# Side-chain swaps in a minibinder against RlpA

The target is the endolytic peptidoglycan transglycosylase RlpA from Devosia.

Target sequence: MTKKAVLAAASVAALLLSSSAAYAQCGGASWYGPGFNGKVAASGEVFNQDAMTAAHRTLPFGTKVEVTDQNTGKTVEVTINDRGPFHGKRIIDLSKGAAAALGFQNRGVTSVCIAEK

Starting binder: MSEEEKRKAFLRRIGNMGVLKFAQEAPYMTEEEREETIENILEAIKDDEEAVEEAKERFKKILEAQ

This is the structural model for those sequences.
């Protein structure tokens, strides 16, 4: 009876996934919705103010982004489907629904950090 | 649709949404902030000369209401 030793080629494969896949960009956020519902966003999608979407200057359409309110630590996930904001130092404008879920709708603006998922 | 037509439609959508957002925000901006925002929107759509001219006319009307 021959014994076969299982030679594990021990590549304990680098279980180290690159951590460089996530971006942190921080800055001002606002939201939009009233007067825009049913308009065509930059992506060509019909804007739905109750969907979890956002406008960003450069992220590809369809990018999923985790948005963290810097004051409260609350997070939401949005999908980029529009361009802008073009005003000031804001980095992202959320849909009405996303702003409500993040909890800053009544304040109108907040400070956030965003990360690609 | 040709690639040129797709590109122009894309830039026109950016211009339209940018102008609409500007119209809502302009009353709360300084004159300098309005000018800078207009410049940023026009730069974003600059490769479509027709879209630029249409946006300029819309900005003119919005500013006259300020």
């Amino acid at each position: 009876m021959t014994k076969k030793a299982v030679l594990a080629a021990a590549s304990v494969a680098a279980l180290l996934l690159s951590s460089s896949a996530a971006y942190a960009q921080c800055g001002g956020a606002s939201w939009y919705g009233p007067g825009f519902n049913g308009k065509v966003a930059a992506s060509g999608e019909v804007f739905n103010q109750d969907a979890m979407t956002a406008a960003h200057r450069t992220l590809p359409f369809g990018t999923k982004v985790e948005v963290t309110d810097q004051n409260t630590g609350k997070t939401v996930e949005v999908t980029i489907n529009d361009r802008g904001p073009f005003h000031g130092k804001r980095i992202i404008d959320l849909s009405k629904g996303a702003a409500a879920a993040l909890g800053f709708q009544n304040r109108g603006v907040t400070s956030v950090c965003i990360a690609e998922k | 649709m040709s690639e040129e037509e797709k590109r122009k439609a894309f830039l026109r959508r950016i211009g339209n949404m940018g102008v609409l957002k500007f119209a809502q925000e302009a009353p709360y901006m300084t004159e300098e902030e309005r000018e800078e925002t207009i410049e940023n929107i026009l730069e974003a759509i600059k490769d479509d000369e027709e879209a630029v001219e249409e946006a300029k006319e819309r900005f003119k009307k919005i500013l006259e209401a300020q």

All structures here, and all verdicts on whether binding rises, falls or holds, are computed rather than measured.

## Trial 1: I14E, K21R and I41V

Q: Is this variant's predicted binding stronger or weaker than that of the parent, the best design so far (here, the starting binder)?

A: Much weaker. In the binder's first helix, Ile14 packs against target Arg83 and Phe86, whereas Glu14 keeps only Arg83. Arg21 retains lysine's contacts with target Tyr32 and Phe36 and adds a salt bridge to Asp93 and a hydrogen bond to the Arg83 backbone, but lies near the like-charged Arg90. In the second helix, Val41 still touches target Phe86, while Ala44 loses it. Poorer cover of that ring may matter, though no single swap can be blamed. The parent stays.

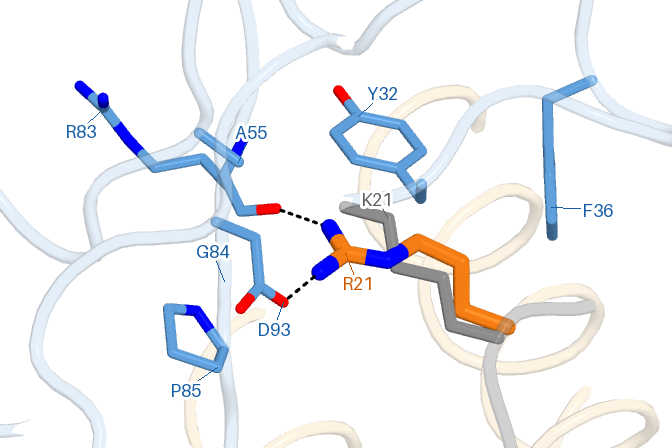
K21R near target Tyr32, Phe36, Arg83 and Asp93, with the old side chain gray, the new one orange and target residues blue. Throughout, dashed lines are the polar contacts of just the one model drawn; a bond that most other predictions lack is treated as absent in the text.

## Trial 2: L20M

Q: The L20M variant and the parent are predicted to bind about equally. True or false?

A: True. In the first helix, methionine lies against target Phe36 and Lys39 just as leucine does, suggesting that either nonpolar chain can fill this spot. Leu20 is kept.

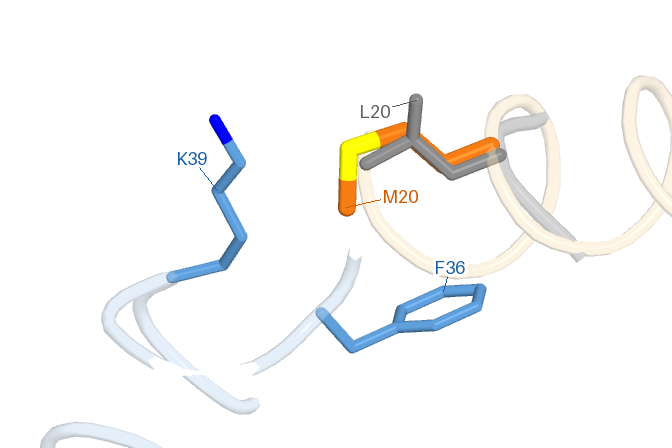
L20M with target Phe36 and Lys39.

## Trial 3: A44V

Q: Is predicted binding better after A44V, or not?

A: No, it is worse. Both side chains touch target Phe86, so the contacts do not explain the drop. Valine's branched shape may fit less well here, and it suits a helix less than alanine does. Ala44 stays.

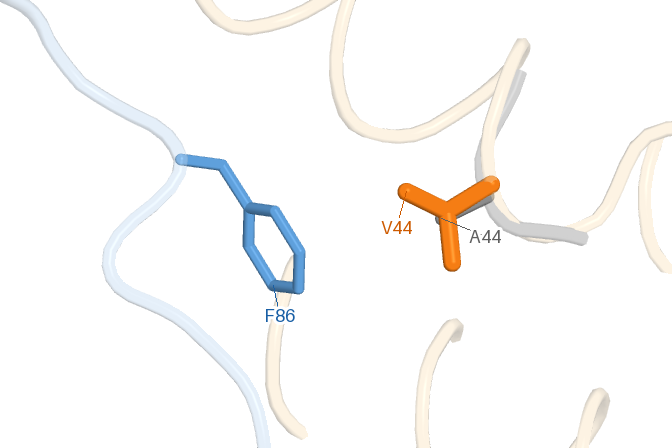
A44V beside target Phe86.

## Trial 4: Q24I

Q: Which word fits the Q24I variant's predicted binding, stronger or weaker?

A: Weaker, by a wide margin. Gln24, in the first helix, rests on target Phe36 and hydrogen-bonds to the backbone of Pro34. Isoleucine keeps the packing but cannot make that bond. Elsewhere, binder Phe10 loses target Ala42 and binder Met17 gains target Val40, so the cost may involve a shift in how the helix sits. The swap is dropped.

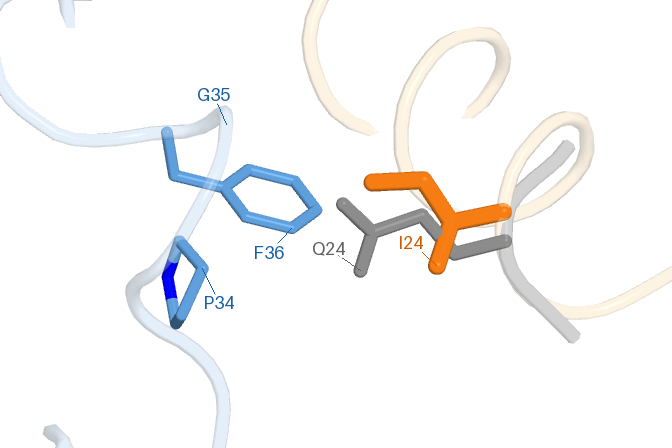
Q24I with target Pro34, Gly35 and Phe36.

## Trial 5: Q24K

Q: Q24K leaves predicted binding about where the parent has it. True or false?

A: False; the variant is expected to bind far worse. Lysine reaches target Phe36 and can donate hydrogen bonds, yet makes none to Pro34. Binder Phe10 again loses target Ala42, and binder Met17 loses target Ala41. Polarity alone seems insufficient to replace glutamine, which stays.

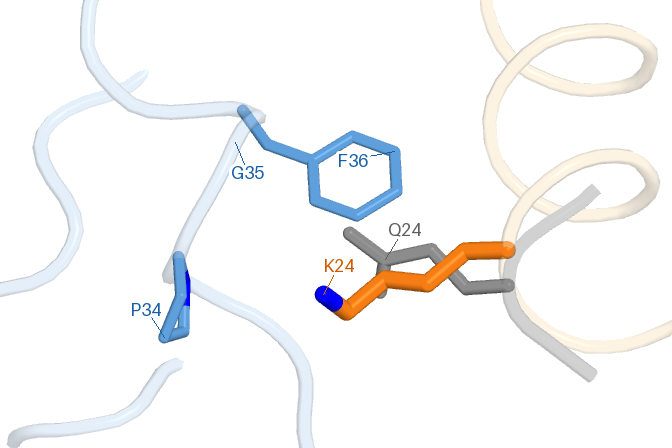
Q24K with target Pro34, Gly35 and Phe36.

## Trial 6: E25V

Q: Does E25V improve predicted binding, or not?

A: It does not; the outcome is far worse. Glu25, in the first helix, forms a salt bridge with target Arg90, although it also sits near the like-charged Asp93. With valine, the binder cannot be placed reliably on the target. The lost charge pair probably outweighs any relief from repulsion, and Glu25 is retained.

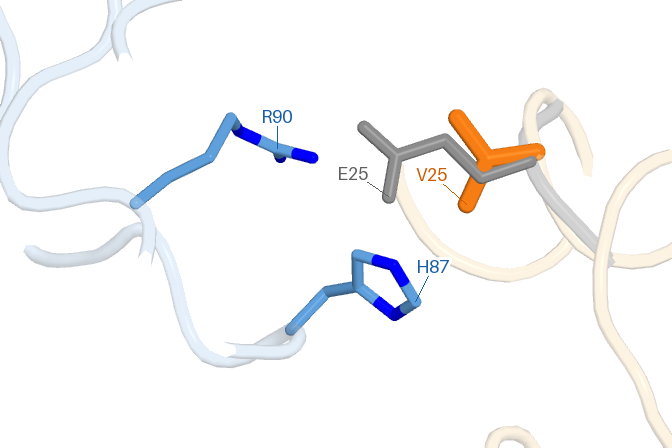
E25V, laid onto the parent's pose, with target His87 and Arg90.

## Trial 7: R13S, K21E and T37G

Q: Stronger or weaker: how is this variant expected to bind?

A: Far weaker, with no dependable binding pose. In the parent's first helix, Arg13 lies along target Val40, Ala41, Ala42 and Gly44, hydrogen-bonding to the backbones of Ala41 and Ala42. Serine lacks that reach. K21E reverses a charge beside target Tyr32 and Phe36, while T37G removes a second-helix side chain that touches target Phe86 and His87. Any of these could contribute, and none is kept.

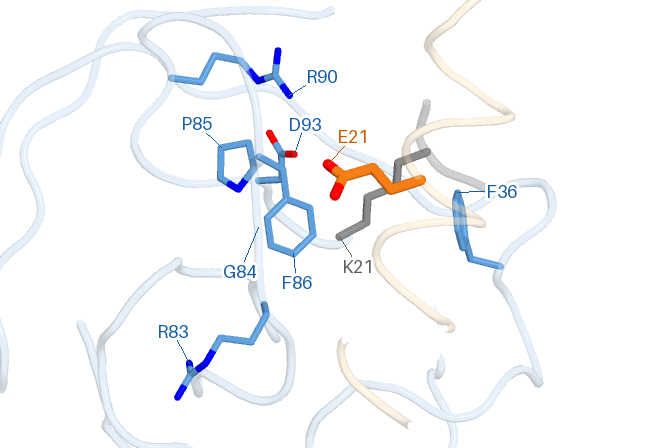
K21E near target Phe36, Arg83, Arg90 and Asp93.

## Trial 8: R13Q, G18A and K21P

Q: This variant and the parent are modelled as roughly equal binders. True or false?

A: False; the variant fares much worse, and its position on the target is uncertain. Glutamine lacks arginine's length and charge. Alanine adds bulk where binder Gly18 only grazes target Phe86, and proline both replaces the packing side chain of Lys21 and is liable to bend the first helix. These effects cannot be separated. The parent stays.

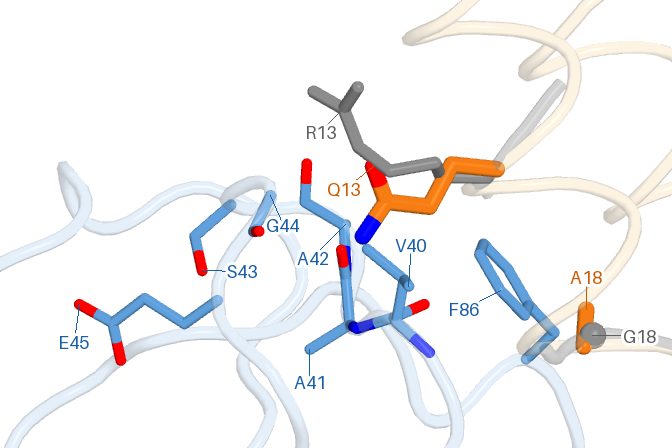
R13Q and G18A, laid onto the parent's pose, with target Val40 through Glu45 and Phe86.

## Trial 9: F10M

Q: Is binding computed to be better after F10M, or not?

A: Better, yes. Phe10, early in the first helix, contacts target Ala42 and Phe61. Methionine keeps only Phe61, and binder Ile14 now reaches Ala42. A slimmer, more flexible side chain may let the helix settle more comfortably. This variant becomes the parent.

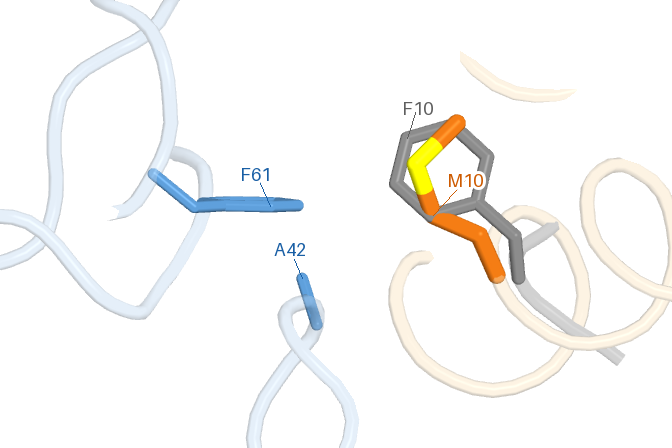
F10M with target Ala42 and Phe61.

## Trial 10: R13F

Q: Pick the word for the R13F variant's predicted binding: stronger or weaker?

A: Much weaker. The model finds no trustworthy placement for the binder. Phenylalanine offers packing surface but cannot donate arginine's hydrogen bonds to the backbone of target Ala41 and Ala42, which probably matters. Arg13 stays.

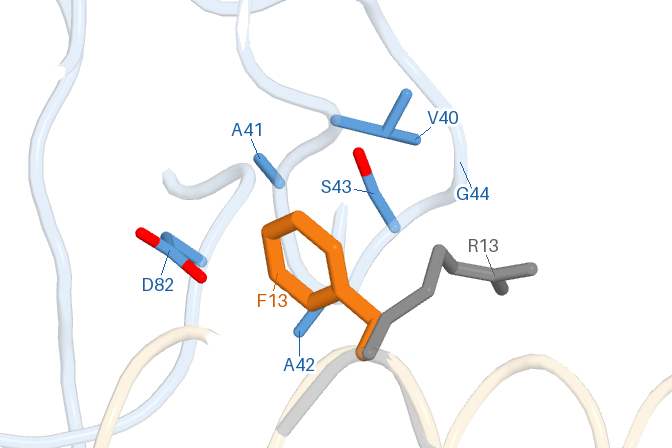
R13F, laid onto the parent's pose, with target Val40 through Gly44 and Asp82.

## Trial 11: L20K

Q: The L20K variant should bind about as well as the parent, according to the predictions. True or false?

A: False; it does worse. Lysine keeps leucine's contact with target Phe36 but trades Lys39 for Gly35. Since uncharged methionine is tolerated here, a plausible reason is that a positive charge sits poorly beside the target's own lysine. Leu20 remains.

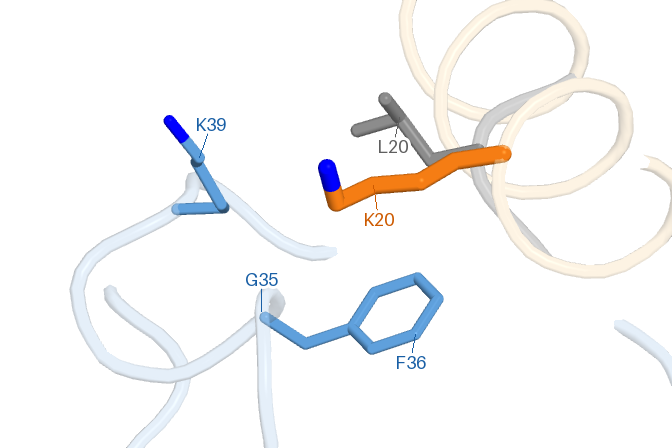
L20K with target Gly35, Phe36 and Lys39.

## Trial 12: A9E

Q: Is predicted binding better with A9E, or not?

A: Not better; it is essentially unchanged. Neither alanine nor glutamate makes a lasting target contact from this first-helix position, which probably explains why the added charge matters so little. The parent keeps Ala9.

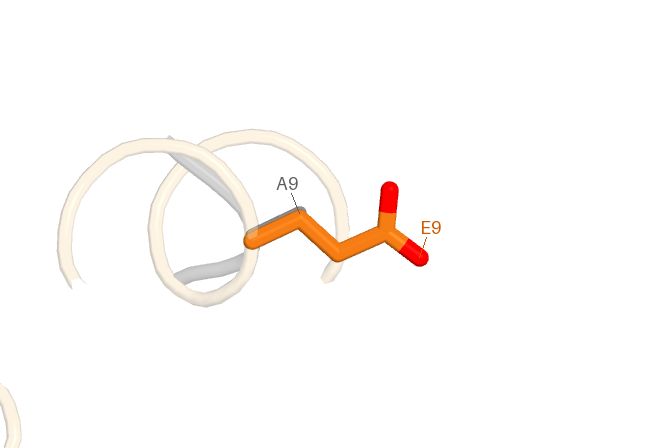
A9E, with no target residue close enough to be drawn.

## Trial 13: R13W

Q: Does R13W make modelled binding stronger or weaker?

A: Weaker, and greatly so. Tryptophan touches target Val40 and Ala42, but loses arginine's packing with Ala41 and Gly44 along with its backbone hydrogen bonds. The rigid ring has a donor of its own, but apparently cannot present it in the same way. The swap is discarded.

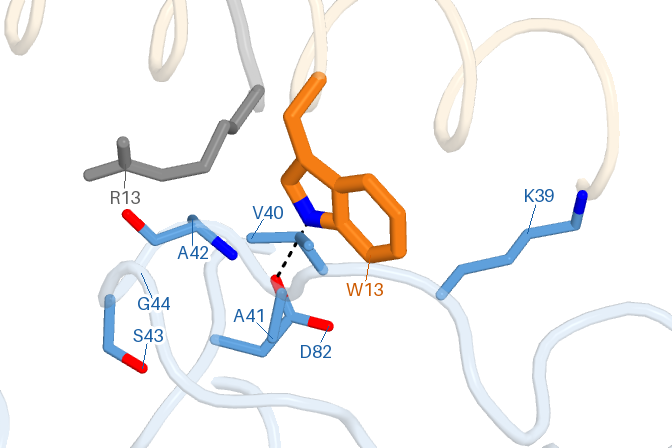
R13W with target Lys39 through Gly44 and Asp82.

## Trial 14: I14T, A26V and D48N

Q: These swaps leave predicted binding about equal to the parent's. True or false?

A: False; the variant is expected to bind better. Thr14 keeps isoleucine's contacts with target Arg83 and Phe86 while giving up Ala42. Binder positions 26, in the first helix, and 48, in a loop, have no persistent target contact before or after. Elsewhere, binder Met17 gains target Asp82, and binder Lys21 hydrogen-bonds to the backbone of target Arg83. The smaller threonine may allow a closer fit, but no swap is tested alone. All three pass into the new parent.

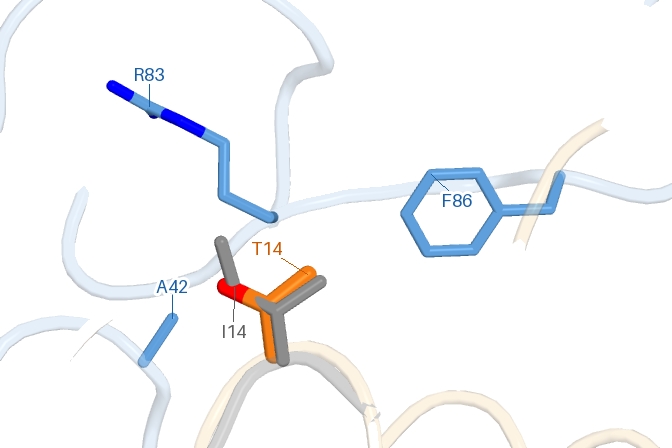
I14T with target Ala42, Arg83 and Phe86.

## Trial 15: R13E

Q: Is expected binding better after R13E, or not?

A: No, it is far worse. Glutamate still touches target Val40 and Ala42, but loses Ala41, Gly44 and the backbone hydrogen bonds. Its carboxylate cannot donate to backbone carbonyls as arginine can, a likely cause. Binder Thr14 and Ala44 also lose contact with target Phe86. The parent stays.

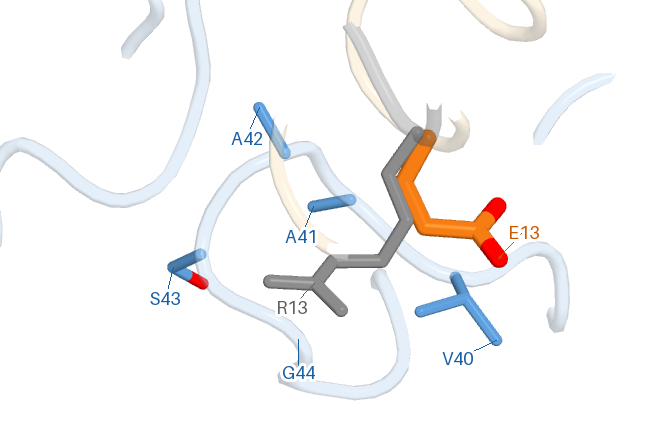
R13E with target Val40 through Gly44.

## Trial 16: R13M, T14F and I41S

Q: Which describes this variant's computed binding, stronger or weaker?

A: Far weaker, and no convincing pose emerges. Met13 has no side-chain hydrogen-bond donor, Phe14 puts a large ring where threonine meets target Arg83 and Phe86, and Ser41 shrinks a nonpolar partner of Phe86. Losing Arg13 could suffice, judging by the single swaps there, but each share is unknown. None carries forward.

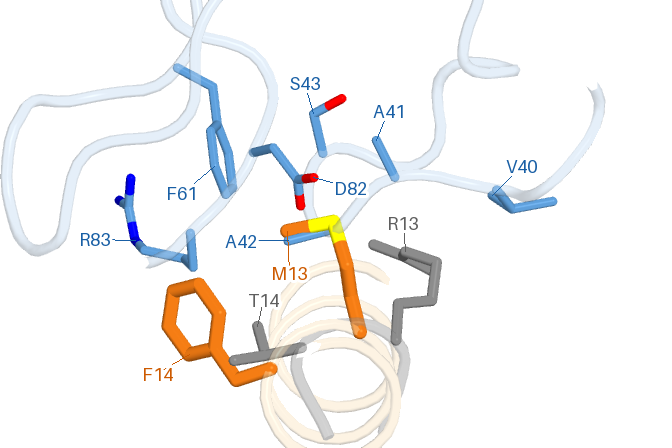
R13M and T14F, laid onto the parent's pose, with target Val40 through Ser43, Phe61, Asp82 and Arg83.

## Trial 17: R13K

Q: The R13K variant and the parent are predicted to bind about equally. True or false?

A: False; the variant is much worse. Lysine preserves the charge and the packing with target Val40, Ala42 and Gly44, yet loses contact with Ala41 and the backbone hydrogen bonds. This suggests that the site needs arginine's flat guanidinium group, with its spread of donors, beyond a simple positive charge. Arg13 stays.

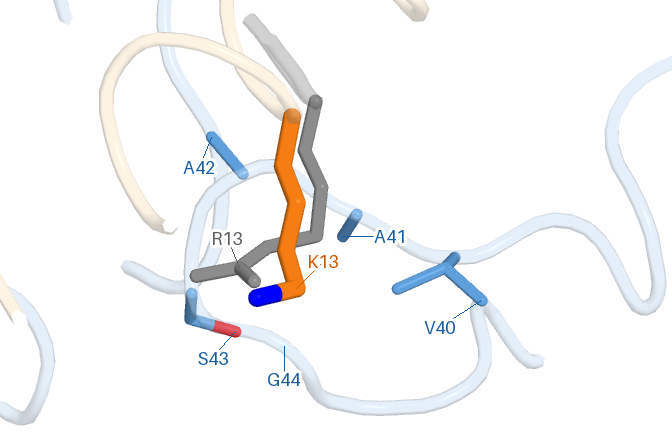
R13K with target Val40 through Gly44.

## Trial 18: R13K, E25D and A44N

Q: Does this combination improve predicted binding, or not?

A: No; it is far worse, and the pose is unreliable. Asp25 shortens a side chain that, in this parent, pairs with target Arg90 and hydrogen-bonds to His87. Asn44 brings a polar group to the spot beside target Phe86. R13K is already very costly alone, so little can be concluded about its companions. The parent is kept.

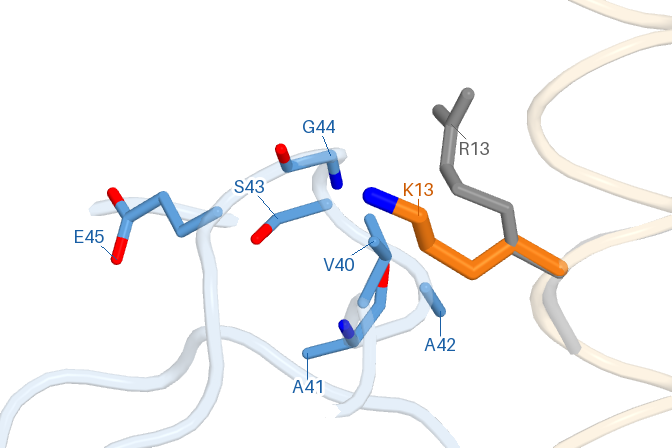
R13K, laid onto the parent's pose, with target Val40 through Glu45.

## Trial 19: Q24V

Q: Is the Q24V variant's predicted binding stronger or weaker?

A: Neither; it is about equal. Valine keeps target Phe36 but loses the hydrogen bond to Pro34, and binder Met17 loses target Ala41. That bond is therefore not always essential, and its loss may not be the whole story for isoleucine and lysine. Those were tried in an earlier parent, so background or side-chain size could matter; the contacts do not settle it. Gln24 stays.

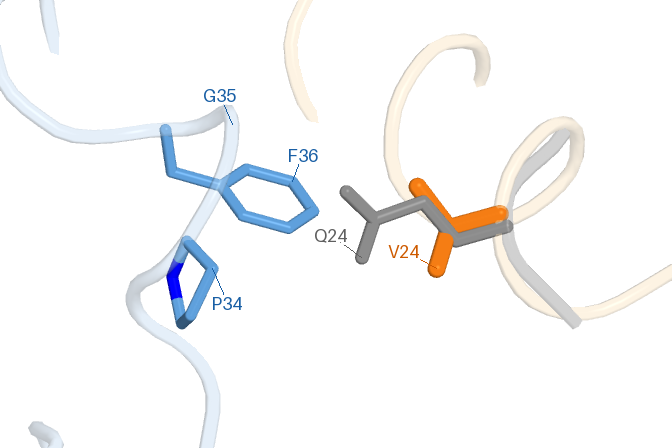
Q24V with target Pro34, Gly35 and Phe36.

## The final design

The best design comes from trial 14 and carries F10M, I14T, A26V and D48N. It is predicted to bind far better than the starting binder, with a confidently modelled interface.

Final binder: MSEEEKRKAMLRRTGNMGVLKFAQEVPYMTEEEREETIENILEAIKDNEEAVEEAKERFKKILEAQ

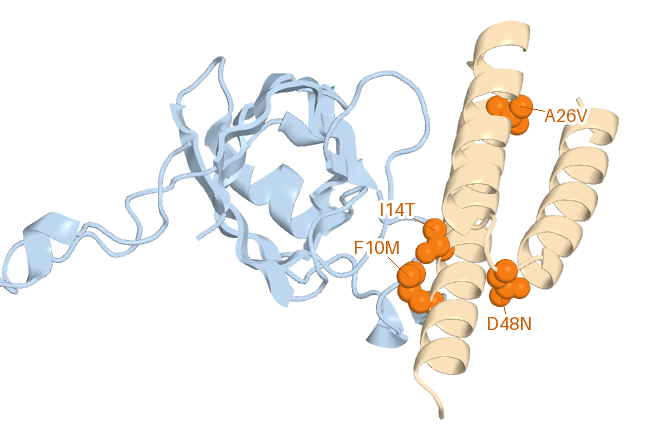
The final complex, with the target pale blue, the binder pale orange and the side chains that differ from the start as orange spheres.

## What this target wants from a binder

Above all, the predictions favor arginine at binder position 13, hydrogen-bonding to the backbone of target Ala41 and Ala42. Every replacement tried fares far worse, even lysine. They also favor Glu25 opposite target Arg90 and His87, where valine is very costly.

Along the rest of the first helix, methionine is preferred to phenylalanine against target Phe61. Thr14 fits beside target Arg83 and Phe86, though its benefit is seen only with other swaps. Met17 and an uncharged leucine or methionine at position 20 cover target Phe36. Lys21, never changed alone, packs against target Tyr32 and Phe36 and ends up in a salt bridge with Asp82. Glutamine is the safest choice at position 24, although valine is tolerated in the final background.

Binder Thr37, Asn40, Ile41 and Ala44 gather around target Phe86, with Asn40 hydrogen-bonding to its backbone, while the loop residue Met29 rests on target His87. Here the predictions favor keeping alanine over valine at position 44. They also argue against lysine at position 20 and, at least in the starting background, isoleucine or lysine at position 24.